Mutations of a nanobody against a leucine-rich repeat protein

The target was a leucine-rich repeat protein from Flavobacterium psychrophilum.

Target sequence, possibly a single domain: MKKLLFLILIPFLGIAQDFTANRINYTITSSTAPFTVKVARNANFTGAAEIPETVAYNSENYAVTAIGESAFEHCNNLTSVTIPNSVTTIGDYFFSDCTG

Starting nanobody, numbered sequentially along the chain: EVQLVESGGGVVQPGGSLRLSCAASGFTSSSDPQYWYRQAAGIERELIAAILGNGALVYVDSVKGRFTISRDNSENTMYLQMNSLRAEDTGLYYCARLHFEYDEDGRLLRIYLSWGQGTLVTVSS

Here is the predicted structure of the unmutated complex.
């Protein structure tokens, strides 16, 4: 007879969770209103990165307000990046292809 | 140290065009990322375009389709072609270049930006 297993459902708060939407990785920077994210590290991204003003995650809309440090590091096949007007902060070295 | 000098600013009517230049002197690498920023009165300096070391192009939405960044490595010069200019494009335009300094073992010692002094663009009706 299987004992009752207490499953502790730990909600996935955006603080511990990066997520991907339309090939771009994000880190939640505010999990309460106003909901915000930054573009996280996107190693080896290929083609055009068209960053949206908002991104949906878990039935919530997050504003994209920042581009994180090393957001497009080591992206030799990156061709372009479009930065939306909602972004007010751009981290150091968000660019690709510094091989070393 | 690398020196950057912008030129090509001026007064232009809405819908007009300008081409900005950023000439670099000193020791540079063809893979250095290069940037255009602008500063309107009362607003902090904002990134508008960049060309990355691999040649990838970066634009903010407000200029995409109207502005084109390019470079000529043989002339050590970066350009910004500005078309369909609007009053909102008025401001001081700066170029910037990201430099990587390595030691004799090939290890990265320092990363720093150099800046030009700016060239003024005025779009007036």
């Amino acid at each position: 007879m299987k004992k009752l297993l207490f499953l502790i459902l730990i909600p996935f708060l955006g603080i511990a969770q990066d997520f991907t939407a339309n090939r771009i990785n994000y880190t939640i920077t505010s999990s309460t209103a106003p909901f915000t994210v930054k573009v996280a590290r996107n190693a080896n991204f290929t083609g055009a990165a068209e960053i949206p003003e908002t991104v949906a995650y878990n039935s919530e809309n997050y504003a994209v307000t920042a581009i994180g440090e090393s957001a497009f590091e080591h992206c030799n096949n990156l061709t372009s990046v479009t930065i939306p007007n909602s972004v007010t902060t751009i981290g150091d070295y968000f660019f690709s292809d510094c091989t070393g | 140290e690398v020196q950057l000098v912008e030129s090509g600013g001026g007064v232009v009517q809405p819908g007009g065009s300008l081409r900005l230049s950023c000439a670099a002197s000193g020791f540079t690498s063809s893979s250095d990322p290069q940037y255009w920023y602008r500063q309107a009165a009362g607003i902090e300096r904002e990134l508008i375009a960049a060309i990355l070391g691999n040649g990838a192009l970066v634009y903010v939405d407000s200029v995409k389709g109207r502005f084109t960044i390019s470079r000529d490595n043989s002339e050590n010069t970066m350009y910004l072609q500005m078309n369909s200019l609007r009053a909102e494009d008025t401001g001081l335009y700066y170029c910037a270049r990201l430099h990587f300094e390595y030691d004799e073992d090939g290890r990265l010692l320092r990363i720093y930006l150099s800046w030009g002094q700016g060239t003024l663009v005025t779009v007036s009706s």

All structures and changes in binding described here were computed, and none was measured.

The first variant carried Tyr35→Met in the binder's CDR1, where the tyrosine made no steady contact with the target. The mutation was predicted to impair binding, so the starting design remained the reference. The variant could not be placed confidently on the target, and contacts did not explain the loss.

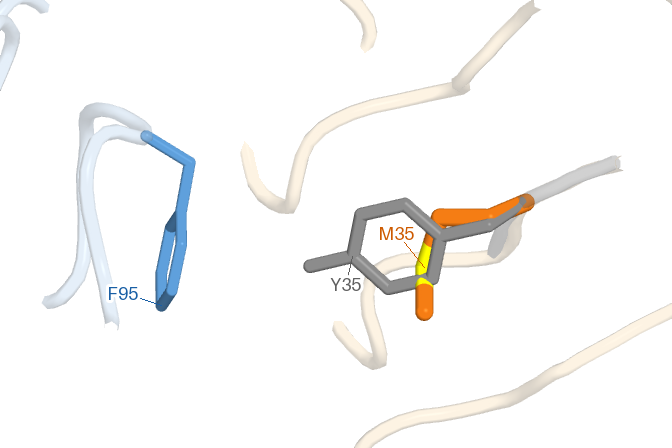
Tyr35→Met overlaid on the reference pose near target Phe95, with the old side chain gray, the new one orange and target residues blue. Here and below, any dashes link polar atoms that lie close in one sampled model; the text counts only contacts that most of the models share.

Pro33→Met + Leu57→Ser altered a CDR1 proline without a steady partner and a CDR2 leucine whose backbone hydrogen-bonded to those of target Thr79 and Val81. The pair was computed to destabilize binding. No reliable pose emerged, and neither mutation could be blamed alone.

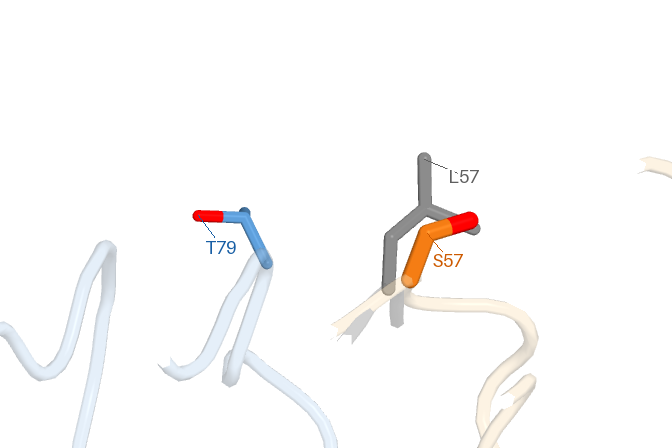
Leu57→Ser overlaid on the reference pose beside target Thr79.

Leu57→Trp + Val58→Ala changed the same leucine and its neighbour, which rested against target Val81 and Ile83. This variant was predicted to bind less strongly. Its placement was uncertain; alanine may have left the hydrophobic strand residues poorly covered, although the bulky tryptophan could also have contributed.

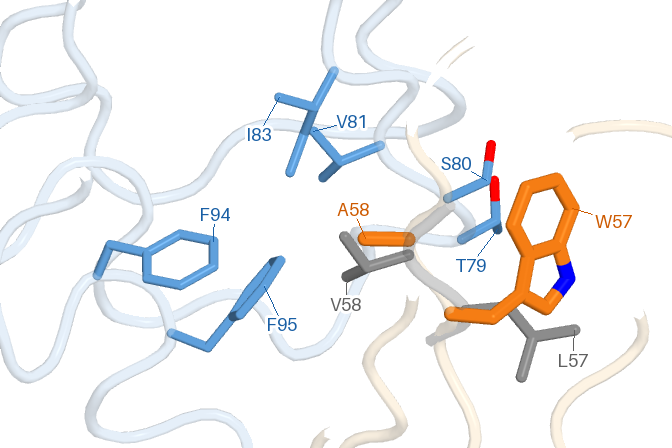
Leu57→Trp + Val58→Ala with target Thr79, Val81, Ile83, Phe94 and Phe95.

Tyr112→Pro replaced a CDR3 residue that had no lasting contact with the target. Relative to the reference, it made the predicted interaction far stronger, and it was carried forward. The proline had no steady contact either, but binder Ser62 gained a backbone hydrogen bond to target Asn85, while binder Lys64 lost its salt bridge to target Glu50. These shifts hardly explained so large a gain. Proline restricts the backbone and may have favored a loop shape suited to binding.

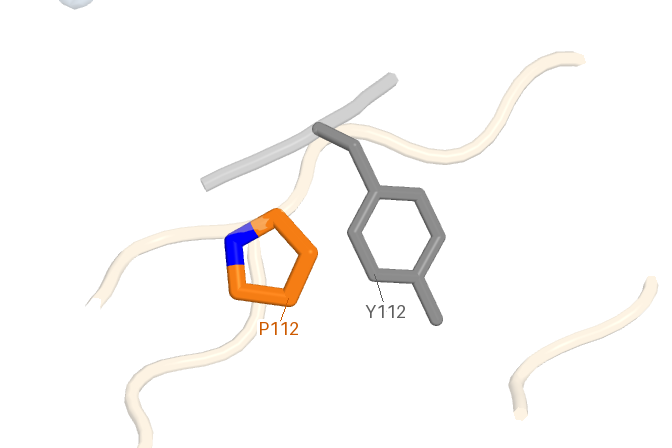
Tyr112→Pro, with no target residue close enough to be drawn.

Ala56→Pro affected a CDR2 alanine nestled against target Leu78 and Thr79. Predicted affinity fell far below that of the reference, and the complex could not be modelled with confidence. Proline may have distorted the backbone just before the stretch that paired with the target strand.

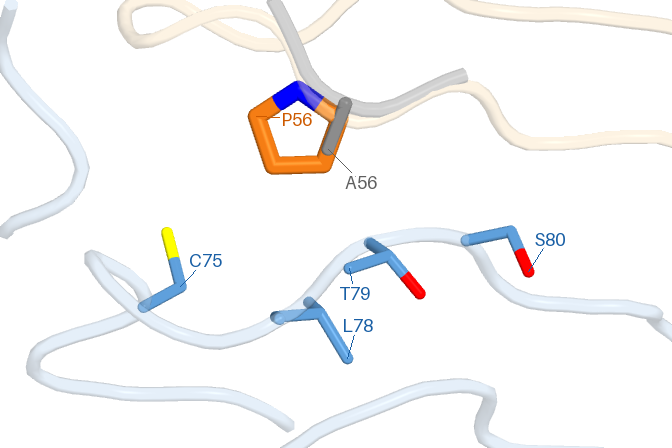
Ala56→Pro among target Cys75, Leu78, Thr79 and Ser80.

Ala56→Gln + Leu57→Tyr enlarged both that packed alanine and the strand-pairing leucine. With these mutations introduced, the prediction was for much looser binding. No dependable pose was found. Crowding at position 56 was plausible, but its effect was not separated from that of the tyrosine.

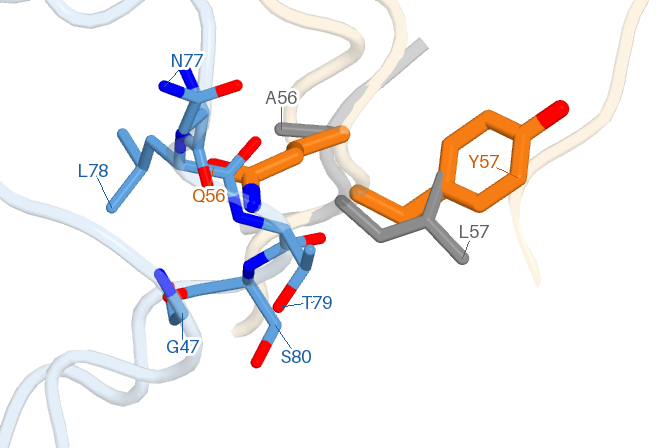
Ala56→Gln + Leu57→Tyr overlaid on the reference pose near target Asn77, Leu78, Thr79 and Ser80.

Leu113→Arg placed a charge in CDR3, where the leucine had no steady partner. The mutation was predicted to improve binding and joined Pro112 in the reference. The arginine formed a salt bridge with target Asp92 and a hydrogen bond to its backbone. Elsewhere, binder Ser62 lost its new bond, and binder Leu47 and Leu98 left target Phe94 and Tyr93, respectively. The gain may have come from exchanging an unused hydrophobic side chain for a positive one near an acidic residue.

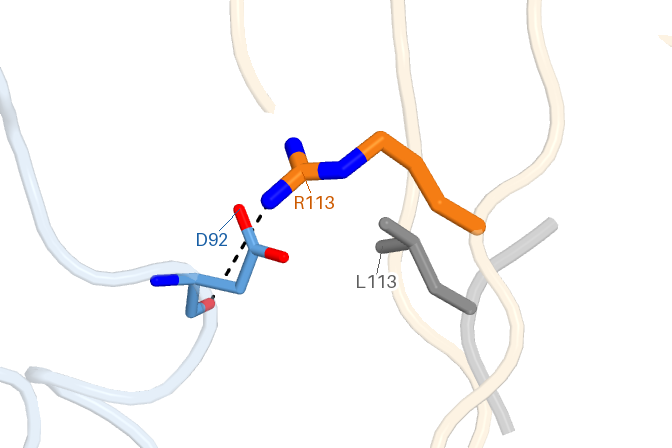
Leu113→Arg beside target Asp92.

Leu52→Tyr changed a CDR2 side chain that lay against target Phe95. It was computed to be strongly destabilizing for binding. The variant had no convincing pose, possibly because a larger, hydroxyl-bearing ring could not fit the hydrophobic space that leucine occupied.

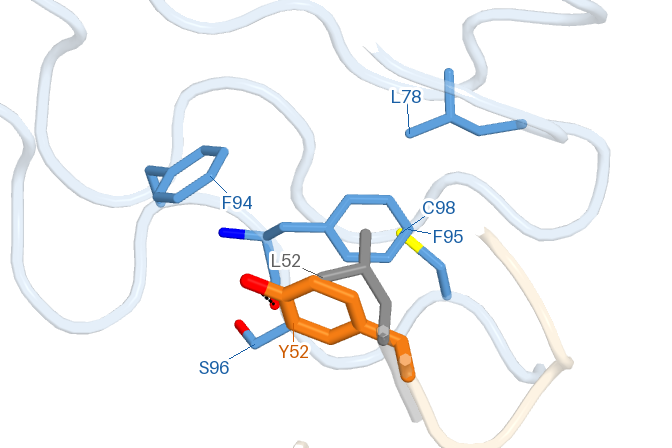
Leu52→Tyr with target Leu78, Phe94, Phe95, Ser96 and Cys98.

Phe100→Trp enlarged a CDR3 ring that touched target Ser96. The variant was expected to bind about as strongly as the reference and was not retained. Tryptophan leaned on target Asp97 instead, apparently trading one modest contact for another.

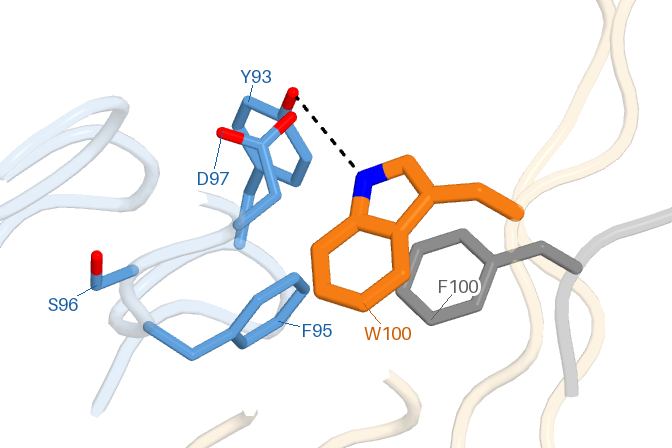
Phe100→Trp near target Tyr93, Phe95, Ser96 and Asp97.

Tyr35→Asp + Gly53→Ala altered the CDR1 tyrosine, which by now lay against target Phe95, and a CDR2 glycine that grazed target Thr99. Together they made the predicted interaction weaker. Asp35 had no steady contact and Ala53 only brushed target Cys98, although binder Asp61 and Ser62 gained contacts with target Thr82 and Asn85. A charge near the aromatic patch or lost glycine flexibility could have been responsible.

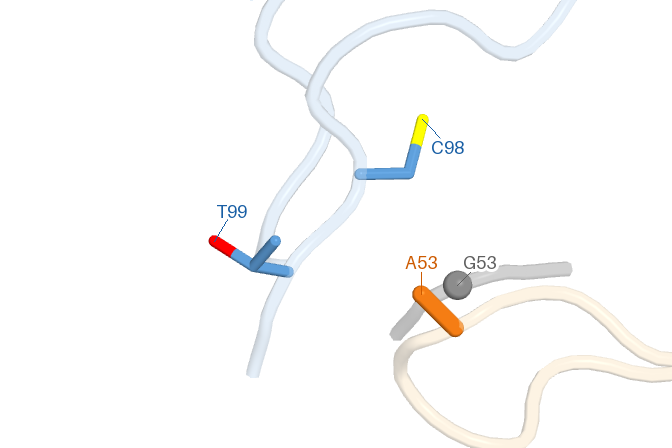
Gly53→Ala beside target Cys98 and Thr99.

Asn54→Tyr removed a CDR2 amide that hydrogen-bonded to the backbone of target Cys75, Asn76 and Leu78 and touched Cys98. Modelled affinity decreased relative to the reference. The tyrosine rested on target Asn76 and Asp97 without those bonds, suggesting that ring packing could not replace a compact polar group matched to the target backbone.

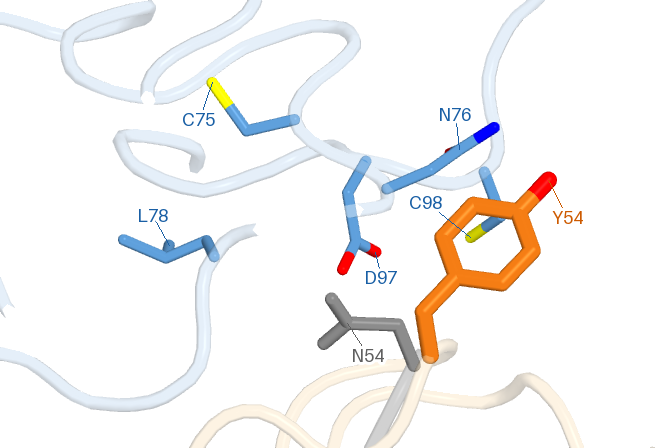
Asn54→Tyr among target Cys75, Asn76, Leu78, Asp97 and Cys98.

Arg113→Lys kept the charge of the binder residue paired with target Asp92. With lysine introduced, predicted binding held roughly steady, and arginine stayed in the reference. Lysine made no persistent contact, while binder Gly53 gained a backbone hydrogen bond with target Cys98. The salt bridge thus seemed dispensable, either because positive charge sufficed or because the new bond compensated.

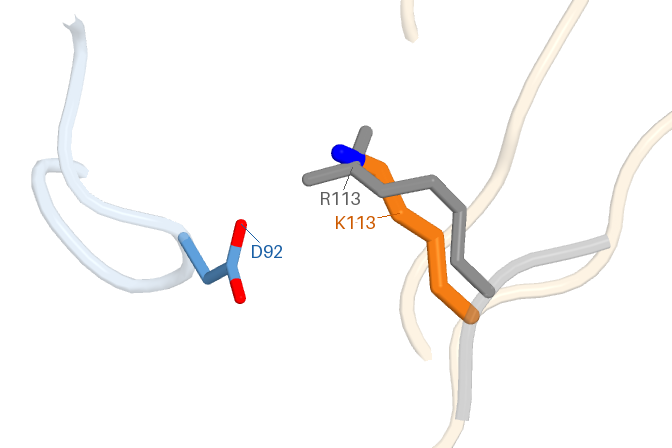
Arg113→Lys near target Asp92.

Gly53→His added a side chain where the binder only skimmed target Thr99. The mutation was predicted to impair binding. Histidine settled against target Cys98 and binder Asn54 lost its packing there, although binder Ser62 and Ile111 gained backbone hydrogen bonds to target Asn85 and Tyr93. Consistent with the earlier alanine-containing pair, this part of CDR2 seemed to prefer the small size or flexibility of glycine.

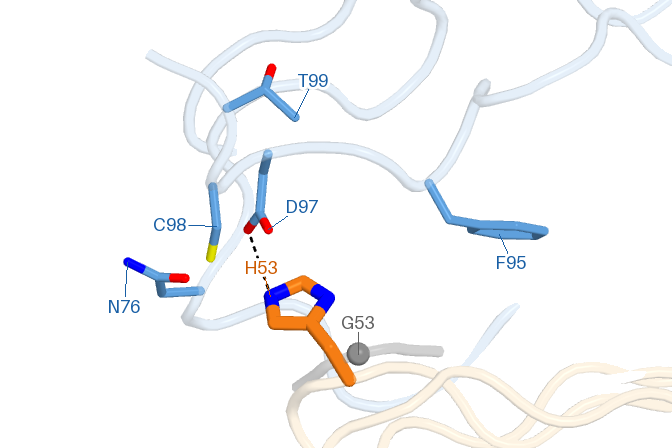
Gly53→His with target Asn76, Phe95, Asp97, Cys98 and Thr99.

Tyr59→Gln changed a CDR2 residue whose backbone paired with target Val81 and Ile83. It was computed to be about neutral for binding and was not kept. The pairing survived, although binder Val58 lost contact with target Phe95. The tolerance probably reflected bonds that needed only main-chain atoms.

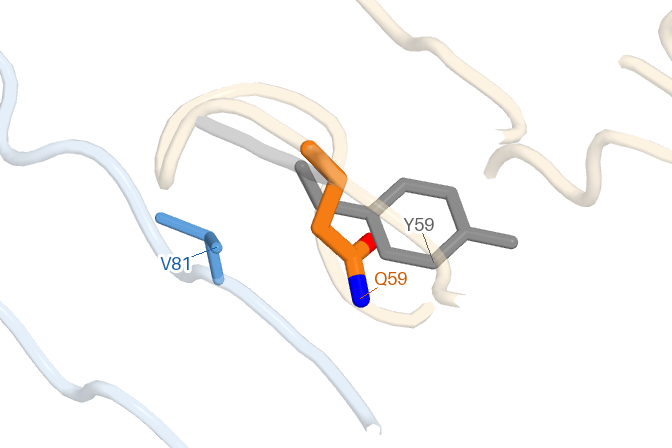
Tyr59→Gln beside target Val81.

Leu57→His changed, this time alone, the binder residue paired with target Thr79 and Val81. It made the predicted interaction neither appreciably stronger nor weaker, and leucine was retained. The backbone bonds persisted, and binder Ser31 gained a contact with target Thr99. The earlier losses involving position 57 may therefore have owed more to the accompanying mutations, though those variants had different residues here.

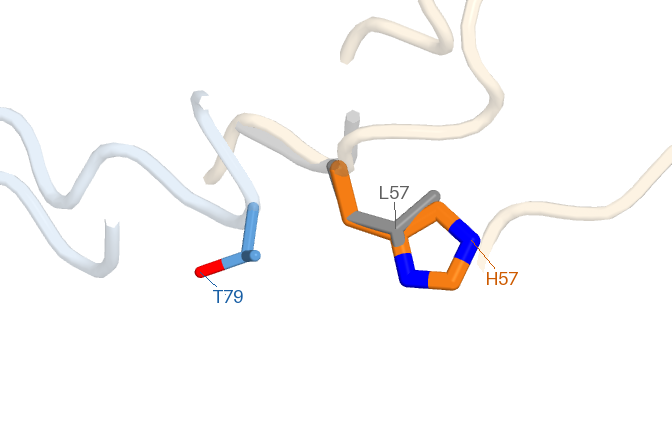
Leu57→His beside target Thr79.

Tyr35→Ala + Phe100→Pro removed binder rings that touched target Phe95 and Ser96, respectively. Predicted affinity increased, and the variant became the reference. Neither new residue made steady contact. Binder Gly53 gained a backbone bond with target Cys98, and binder Asp61 and Leu98 met target Thr82 and Phe95, while binder Leu47, Val58 and Val60 left target Ile90, Phe95 and Ile83. Smaller side chains may have let the interface resettle, but neither mutation could be credited alone.

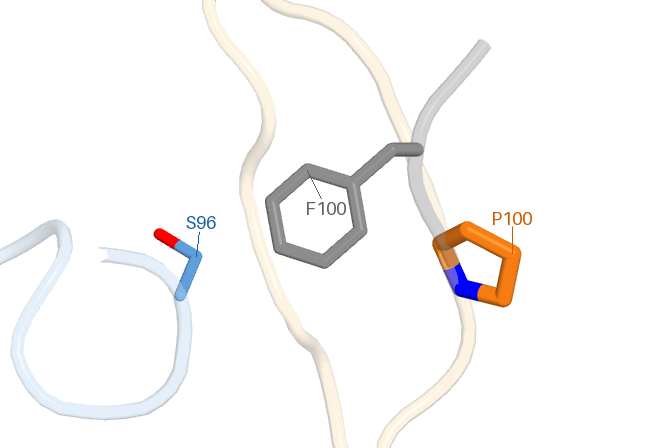
Phe100→Pro near target Ser96.

The best design overall carried Tyr35→Ala + Phe100→Pro + Tyr112→Pro + Leu113→Arg. It was predicted to bind far more strongly than the starting nanobody, with a confidently modelled interface.

Final sequence: EVQLVESGGGVVQPGGSLRLSCAASGFTSSSDPQAWYRQAAGIERELIAAILGNGALVYVDSVKGRFTISRDNSENTMYLQMNSLRAEDTGLYYCARLHPEYDEDGRLLRIPRSWGQGTLVTVSS

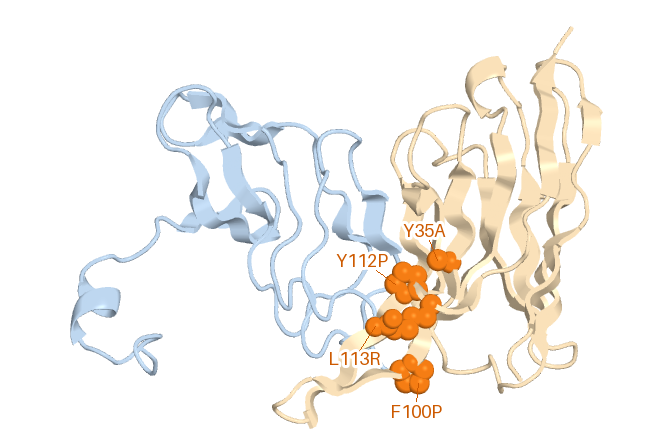
The final complex, with the target pale blue, the binder pale orange and side chains that differ from the start as orange spheres.

Taken together, the predictions favored a binder whose residues 57 and 59 paired, backbone to backbone, with target Thr79, Val81 and Ile83, with some freedom in their side chains. Binder Asp61 extended this pairing, and Lys64 formed a salt bridge with target Glu50. Nearby, the preferences appeared stricter: leucine at 52 against target Phe95 and Cys98, glycine at 53, a hydrogen-bonding asparagine at 54, and probably a small residue at 56 and a hydrophobic one at 58. Binder Pro33, Leu47 and Leu98 also surrounded target Phe95, while CDR3 residues 103 and 107 to 110 covered the target loop around Tyr93 and Ser96, with binder Arg107 paired to target Asp97.

Away from these contacts, the predictions favored proline at binder position 112, a positive residue at 113, and alanine at 35 together with proline at 100. They disfavored aromatic bulk at 52 to 54, proline at 56 and methionine at 35.